User: The target is a glycosyltransferase subfamily 4-like N-terminal domain-containing protein from Cyanophyceae.

Target: MNWDNNSIVIHSNFPFHVEDWAYPSLKKGIGGSEEAIIYLSQELVRLGYQVTVFNKCGDMEGEYNRVVYKSVDKFNPQDNFNIFIFHRAWTQPMQMKVKAKKLRFGYTTTLNYFRQ

Starting nanobody, numbered sequentially: QVQLQESGGGLVQAGGSLRLSCAVSGIAASTTITYWYRQAPGKQRELVAIIFSTGYPVYADSAKGRFTISRDNTKNTVYLQMDNLKPEDTAVYYCNAYKRRSEYWGQGTQVTVSS

The predicted pose of the binder on its target:
Amino acid sequence: MNWDNNSIVIHSNFPFHVEDWAYPSLKKGIGGSEEAIIYLSQELVRLGYQVTVFNKCGDMEGEYNRVVYKSVDKFNPQDNFNIFIFHRAWTQPMQMKVKAKKLRFGYTTTLNYFRQ
Amino acid sequence: QVQLQESGGGLVQAGGSLRLSCAVSGIAASTTITYWYRQAPGKQRELVAIIFSTGYPVYADSAKGRFTISRDNTKNTVYLQMDNLKPEDTAVYYCNAYKRRSEYWGQGTQVTVSS
């Protein structure tokens, strides 16, 4: 699949103890990493990007504040991305090679970097 | 009911090989994203390898070049081939499968690599 020139895809697949989450989870209280992605994705939409988040969103799969949440099992790493953000998905760096025009990478220690 | 059953662990000398199996029942493994994790005593559980529903594999740096994840859809089984094993690979290995709303774990299989 070829993602549009104004698209941003955020991949965030946290460790096995993370509850399903998306925008509606804010009112129940969730982890700081999940909140950071929700706020970052909304800021990127405000800047004019089409934003899709691949995560463990469960029954909350859908669109909120123009951010699309898709279940991580639907992610295809062989797609052609525009801007790809790999966020704190695992307990250690993984060798996932994606084709993107712009690639941003973060794991456990870079949360504040992505909140800019 | 969905169940994941690991097998193929054991004791092996350094430089040896093992193949771990994760037999999946109750769901098609080809519709999931499947992981191998490991946990050594006193350490945090760490991700070793991923196979996406498309069959695309991803590896941790510690596993790349030595380990191979694969899936046999006719047996509904995910494998971890481990070659050139080192004492540092000693751990309990767990398979984990995720599909929308649901996450499933195996019980783990012990791998012990002696020098």

Advisor: Every structure and outcome here is a computed prediction, with no laboratory measurement behind it.

User: If we make T54V+R100S, do we lose affinity?

Advisor: Binder Thr54 grazes target Asn76 and Gln78, while binder Arg100 contacts Gly58 and Asp73, salt-bridges Glu61 and sits near Lys74. Predicted affinity rises, and this variant becomes the parent. Val54 rests against Asn76, and Ser100 keeps the backbone hydrogen bond to Asp73. Closer packing or relief from Lys74's positive charge may outweigh the lost bridge.

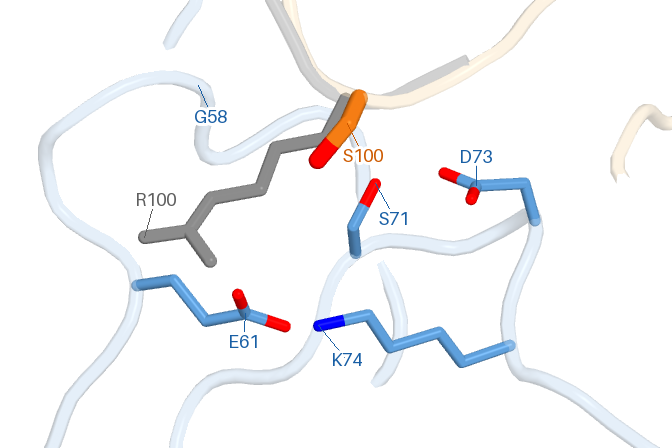
R100S, with the old side chain gray, the new one orange, and target residues including Glu61, Asp73 and Lys74 blue. In every panel, a dashed line is a polar contact in that particular model; the discussion ignores those that don't recur across predictions.

User: What does Y56N+E103D do to affinity?

Advisor: Binder Tyr56, in CDR2, lies against target Pro77 and Gln78 and hydrogen-bonds to Lys97's backbone; binder Glu103 salt-bridges target Lys56. Predicted affinity drops sharply, and no reliable pose emerges. The shorter side chains may fail to reach their partners.

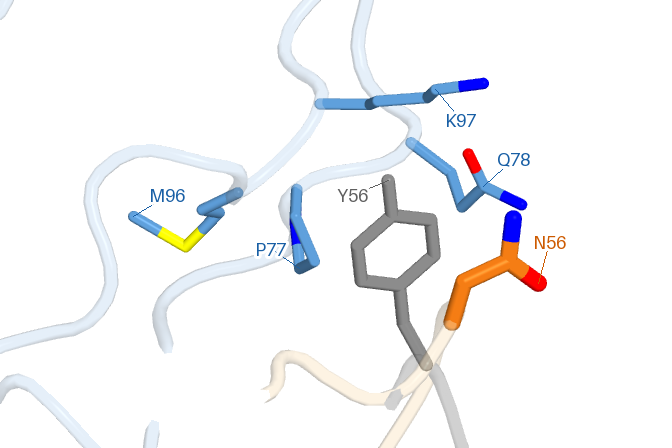
Y56N beside target Pro77, Gln78 and Lys97.

User: What happens to binding in the I33L+Y56F variant?

Advisor: Binder Ile33, in CDR1, touches target Val72 and Asp73, and binder Tyr56 bonds to target Lys97. Binding is expected to fall steeply, with no dependable placement. Either the missing hydroxyl or leucine's different branching could be responsible.

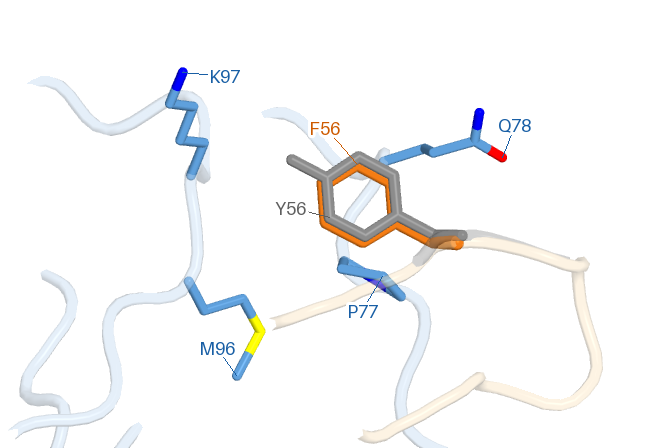
Y56F near target Pro77, Met96 and Lys97.

User: Does F52L+E103H weaken or strengthen binding?

Advisor: Binder Phe52, in CDR2, nestles against target Phe75, Pro77 and Met96, while binder Glu103 pairs with Lys56. Modelled binding weakens. Leu52 retains only Pro77, and His103 touches Lys56 without a salt bridge. Binder Tyr56 picks up Met96, apparently too little to compensate.

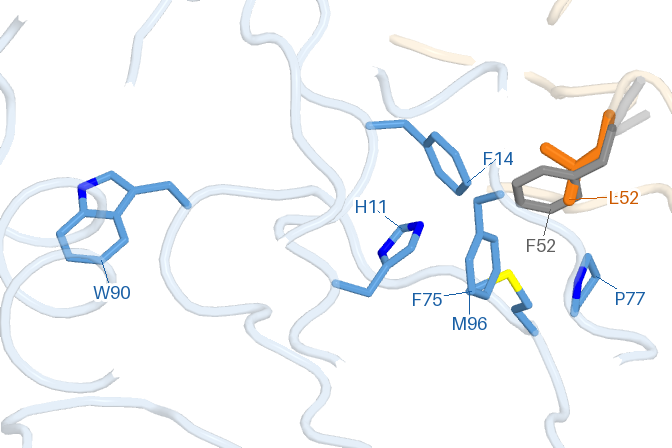
F52L among target Phe75, Pro77 and Met96.

User: Explain briefly how F52Y+Y98L changes binding.

Advisor: Binder Phe52 occupies that hydrophobic patch, and Tyr98, in CDR3, leans on target Lys56 and Val72. The pair boosts predicted binding and is carried forward. Tyr52 preserves the ring's packing and adds hydrogen bonds to target His11 and Asn13, while Leu98 keeps only Lys56. The added hydroxyl is a plausible cause, though its effect is not isolated.

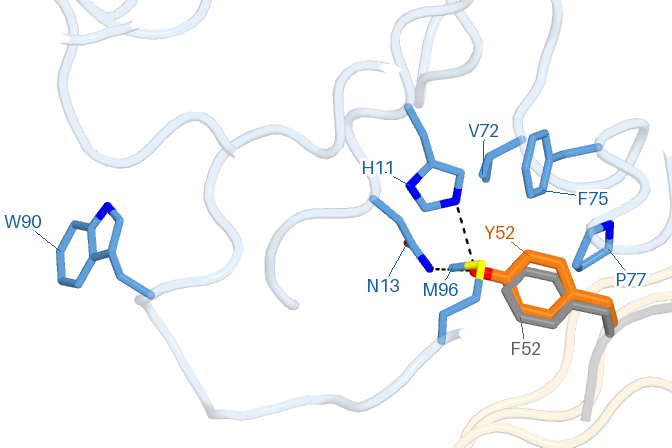
F52Y with target His11, Asn13 and Phe75.

User: If we make Y52F+S100R, do we lose affinity?

Advisor: Binder Tyr52 bonds to target His11 and Asn13, and binder Ser100's backbone to Asp73. Computed affinity falls heavily, leaving no trustworthy pose. Losing the hydroxyl while restoring a positive charge near target Lys74 may explain it.

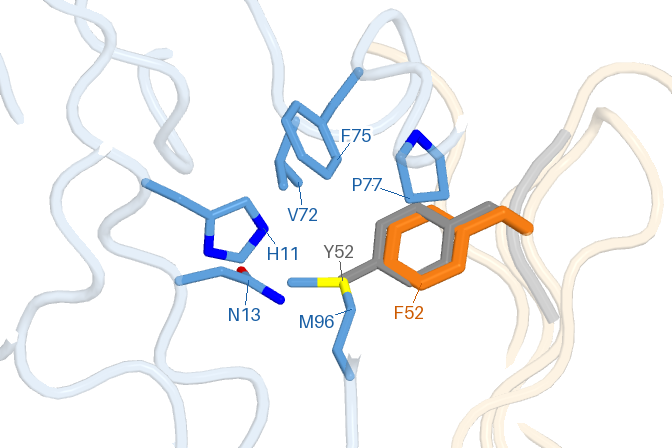
Y52F beside target His11, Asn13 and Met96.

User: What does Y52L+L98Y do to affinity?

Advisor: Binder Tyr52 combines those hydrogen bonds with packing against target Phe75, Pro77 and Met96; binder Leu98 touches Lys56. The pair greatly lowers predicted affinity, and the complex is uncertain. Leucine probably cannot fill the ring's space, consistent with the earlier Leu52 variant.

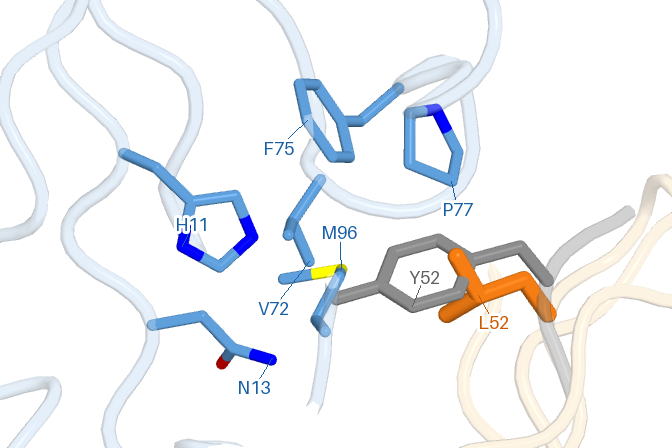
Y52L facing target Phe75, Pro77 and Met96.

User: What happens to binding with S53E+E103N?

Advisor: Binder Ser53 hydrogen-bonds to target Asp73's backbone, and binder Glu103 bridges to Lys56. Predicted binding goes far down. Glu53 puts negative charge beside Asp73, Asn103 only brushes Lys56, and binder Leu98 loses that lysine too. Added repulsion and lost attraction may both contribute.

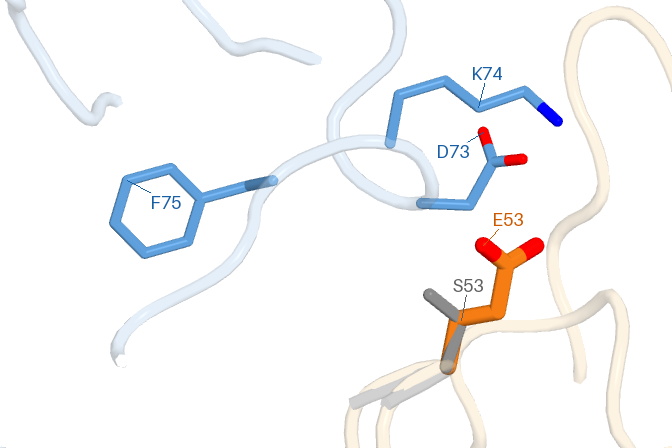
S53E next to target Asp73, Lys74 and Phe75.

User: Does V54T+L98Y weaken or strengthen binding?

Advisor: Binder Val54 and Leu98 contact target Asn76 and Lys56, respectively. Binding weakens in the prediction. Tyr98 adds target Val72 and a hydrogen bond to Gly58's backbone, but Thr54 merely skims Asn76, and binder Tyr56 loses target Gln78. Looser CDR2 packing may outweigh the extra CDR3 contacts.

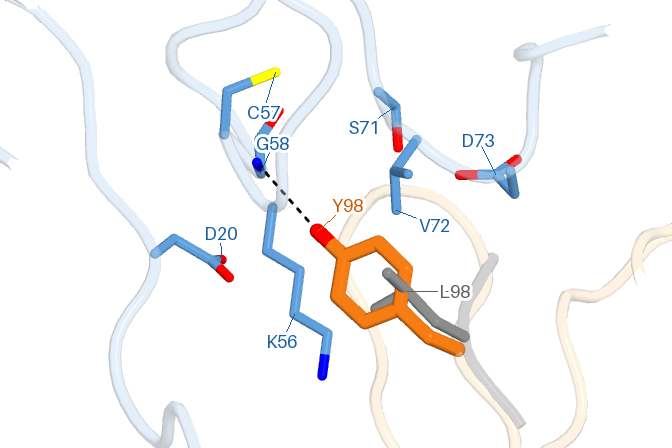
L98Y with target Lys56, Gly58 and Val72.

User: How does Y35W+Y59L change binding?

Advisor: Binder Tyr35, in CDR1, hydrogen-bonds to target Asn13, and binder Tyr59 shares a backbone hydrogen bond with Gln95. Predicted binding improves, making this the parent. Trp35 settles against target Phe14, Leu59 only grazes Met94 and Gln95, and binder Leu47 and Ile50 gain contact with target Trp90. Better hydrophobic packing seems to repay the lost bonds.

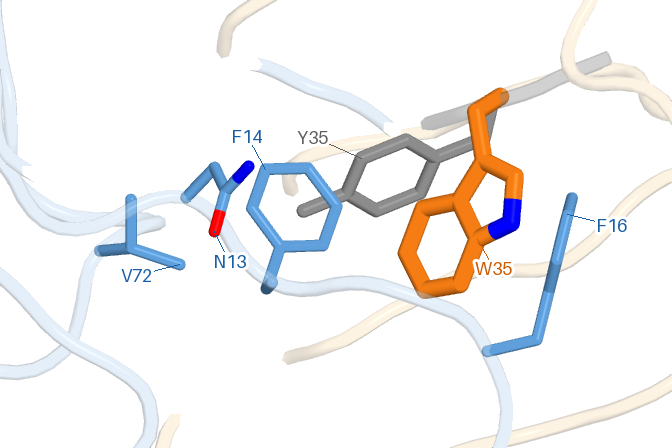
Y35W near target Asn13, Phe14 and Phe16.

User: If we make I50F+V54W, do we lose affinity?

Advisor: Binder Ile50 sits against target Trp90 and Met94, and binder Val54 against Asn76. A large loss is predicted, with no convincing pose. Both replacements are hydrophobic but bulkier, so crowding at either site is plausible.

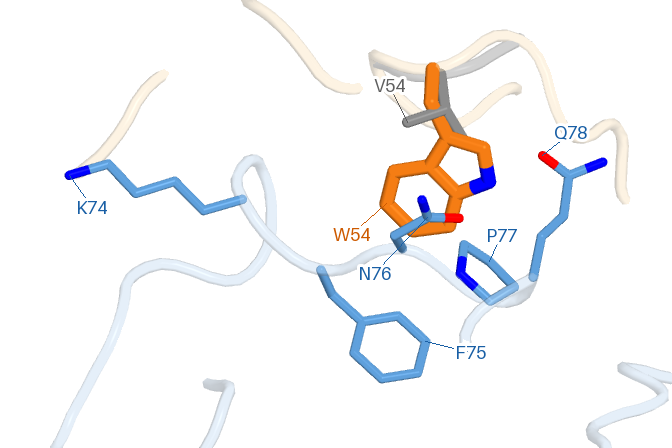
V54W laid onto the parent's pose, near target Phe75, Asn76 and Pro77.

User: What does Y52S+V54T do to affinity?

Advisor: Binder Tyr52 now bonds to target His11 and still covers Phe75, Pro77 and Met96; binder Val54 meets Asn76. Modelled affinity is much lower, and placement is unreliable. Serine probably leaves the hydrophobic patch uncovered, while threonine may loosen the neighboring contact.

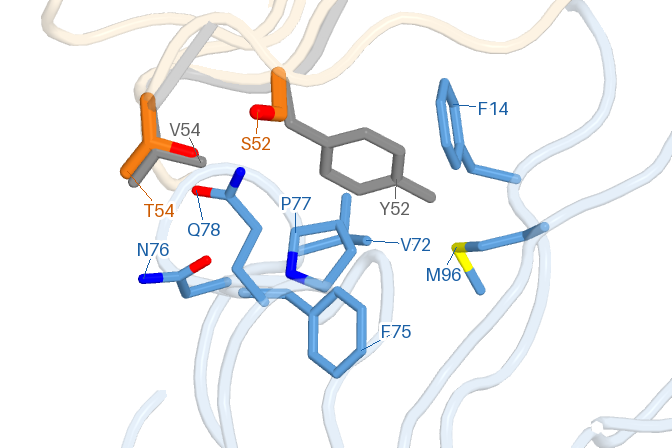
Y52S+V54T laid onto the parent's pose, by target Phe75, Asn76 and Met96.

User: What happens to binding with Y52F+S100R on this parent?

Advisor: Binder Tyr52 bonds to target His11, and binder Ser100's backbone to Asp73. Predicted binding again drops steeply, without a credible pose. The newer packing apparently cannot offset the missing hydroxyl, the returning arginine, or both.

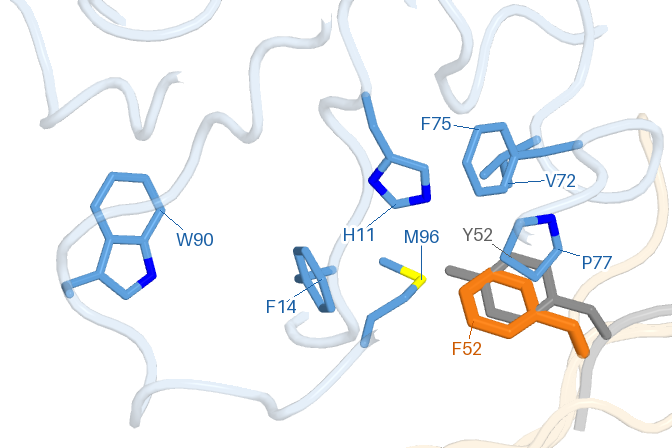
Y52F among target His11, Phe14 and Phe75.

User: Does Y52N+L59V weaken or strengthen binding?

Advisor: Binder Tyr52 spans target His11 and the hydrophobic patch, whereas binder Leu59 hardly reaches Met94 and Gln95. Computed binding weakens greatly, and the pose is unresolved. The lost ring is the likelier cause, since small, polar asparagine cannot match its surface, but Val59 may contribute.

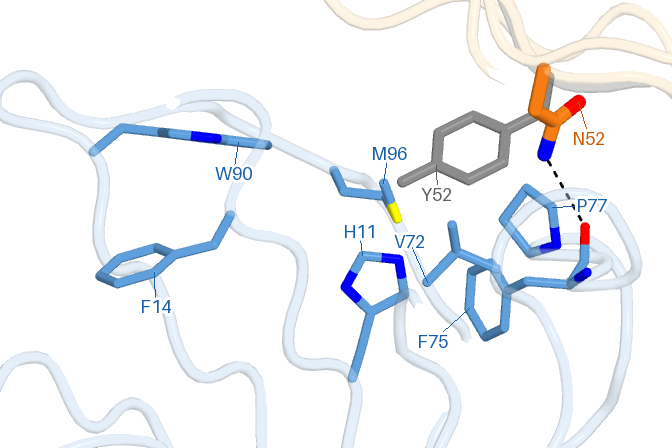
Y52N beside target His11, Phe75 and Pro77.

User: Explain briefly how T31I+Y56R changes binding.

Advisor: Binder Thr31 skims target Asp73, while binder Tyr56 engages Pro77, Gln78 and Lys97. The pair severely erodes predicted binding. Ile31 finds no stable contact, and Arg56 sits near the similarly charged Lys97. The nanobody shifts, with its Leu47 and Ile50 leaving target Trp90, possibly because of that repulsion or the lost ring.

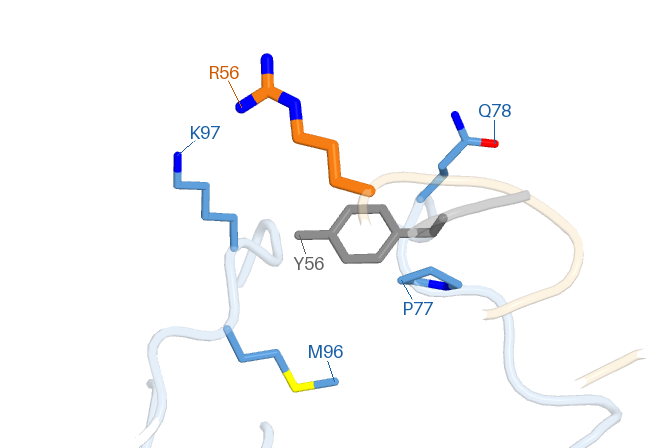
Y56R near target Pro77, Gln78 and Lys97.

User: If we make T32E+Y56L, do we lose affinity?

Advisor: Binder Thr32 lightly touches target Asp73, and binder Tyr56 reaches across Pro77 and Gln78 to Lys97. Expected affinity falls sharply, with no reliable geometry. Leucine lacks tyrosine's ring and hydroxyl, and Glu32 might repel Asp73.

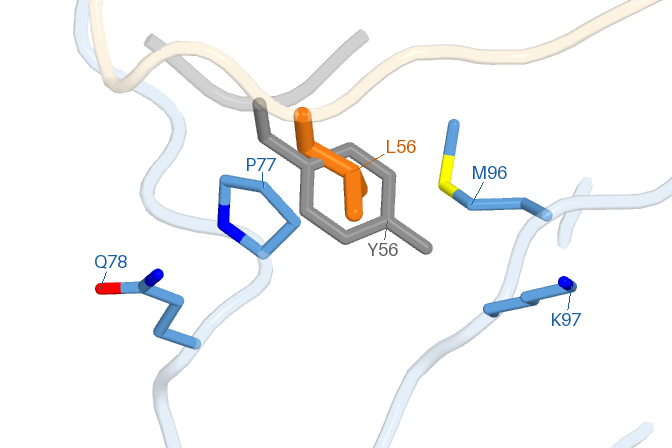
Y56L with target Pro77, Gln78 and Met96.

User: What does Y56R+L59M do to affinity?

Advisor: Binder Tyr56 has those same partners, and binder Leu59 brushes target Met94 and Gln95. Predicted affinity is far lower. Arg56 keeps target Pro77 and the Lys97 backbone bond but loses Gln78. Met59 only grazes Gln95, and binder Lys64 loses its hydrogen bond there. These modest changes do not fully explain so large a drop.

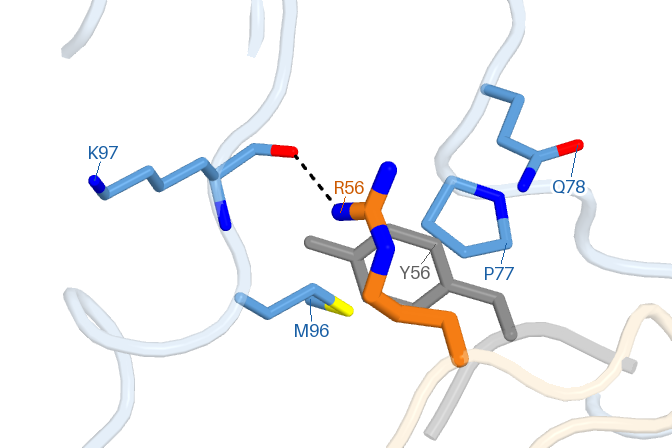
Y56R alongside target Pro77, Met96 and Lys97.

User: What happens to binding in the W35F+Y56P variant?

Advisor: Binder Trp35 rests on target Phe14, and binder Tyr56 contacts Pro77, Gln78 and Lys97. Binding is predicted to go down substantially. Both replacements keep their packing partners, but the Lys97 bond disappears and binder Leu47 loses target Phe16. Those losses may matter, and proline may also strain CDR2.

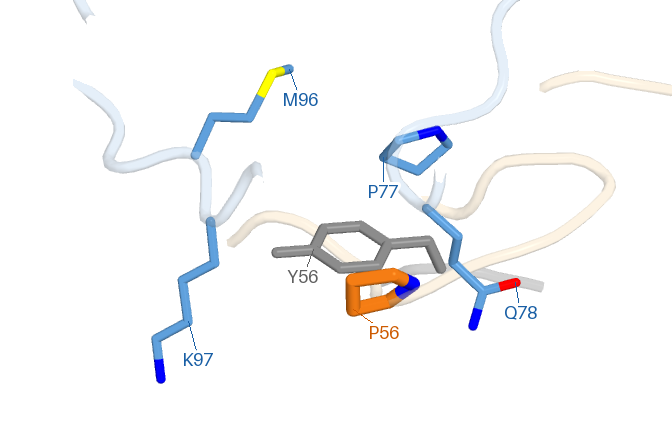
Y56P facing target Pro77, Gln78 and Lys97.

User: Which design is best overall?

Advisor: The variant carrying Y35W+F52Y+T54V+Y59L+Y98L+R100S has a confidently modelled interface and is predicted to bind far better than the starting nanobody.

Sequence: QVQLQESGGGLVQAGGSLRLSCAVSGIAASTTITWWYRQAPGKQRELVAIIYSVGYPVLADSAKGRFTISRDNTKNTVYLQMDNLKPEDTAVYYCNALKSRSEYWGQGTQVTVSS

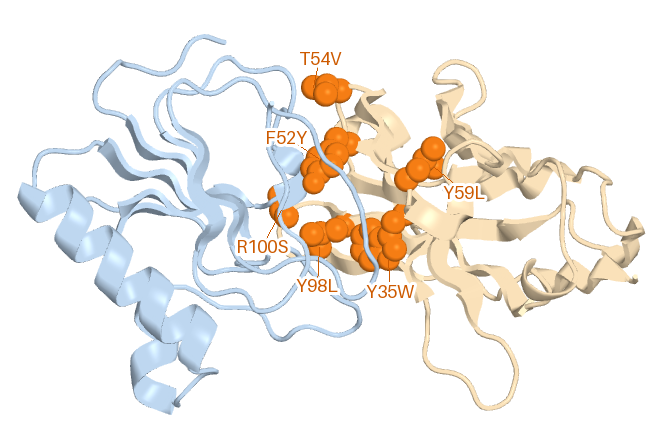
The whole final complex, with the target pale blue, the binder pale orange, and side chains that differ from the start as orange spheres.

User: What does this target want from a binder?

Advisor: The predictions favor an interface centered on CDR2. Binder Tyr52 covers target Phe75, Pro77 and Met96 while bonding to His11, and binder Tyr56 lies against Pro77 and Gln78 while bonding to Lys97's backbone. Both sites appear to want an aromatic ring with a hydroxyl.

Around them, the models favor hydrophobic side chains: binder Trp35 on target Phe14, binder Leu47 and Ile50 on target Trp90 and Met94, and a compact binder Val54 on target Asn76. Small, neutral serines at binder positions 53 and 100 suit the surface around target Asp73, while binder Arg101 and Glu103 complement target Asp59 and Lys56. The leucines at binder positions 59 and 98 make little contact, so their value is unclear.

The predictions argue against replacing either key tyrosine, enlarging positions 50 and 54 together, giving up Glu103's salt bridge, or placing like charges beside target Asp73, Lys74 or Lys97. Because every variant pairs two substitutions, each single-position preference remains an inference.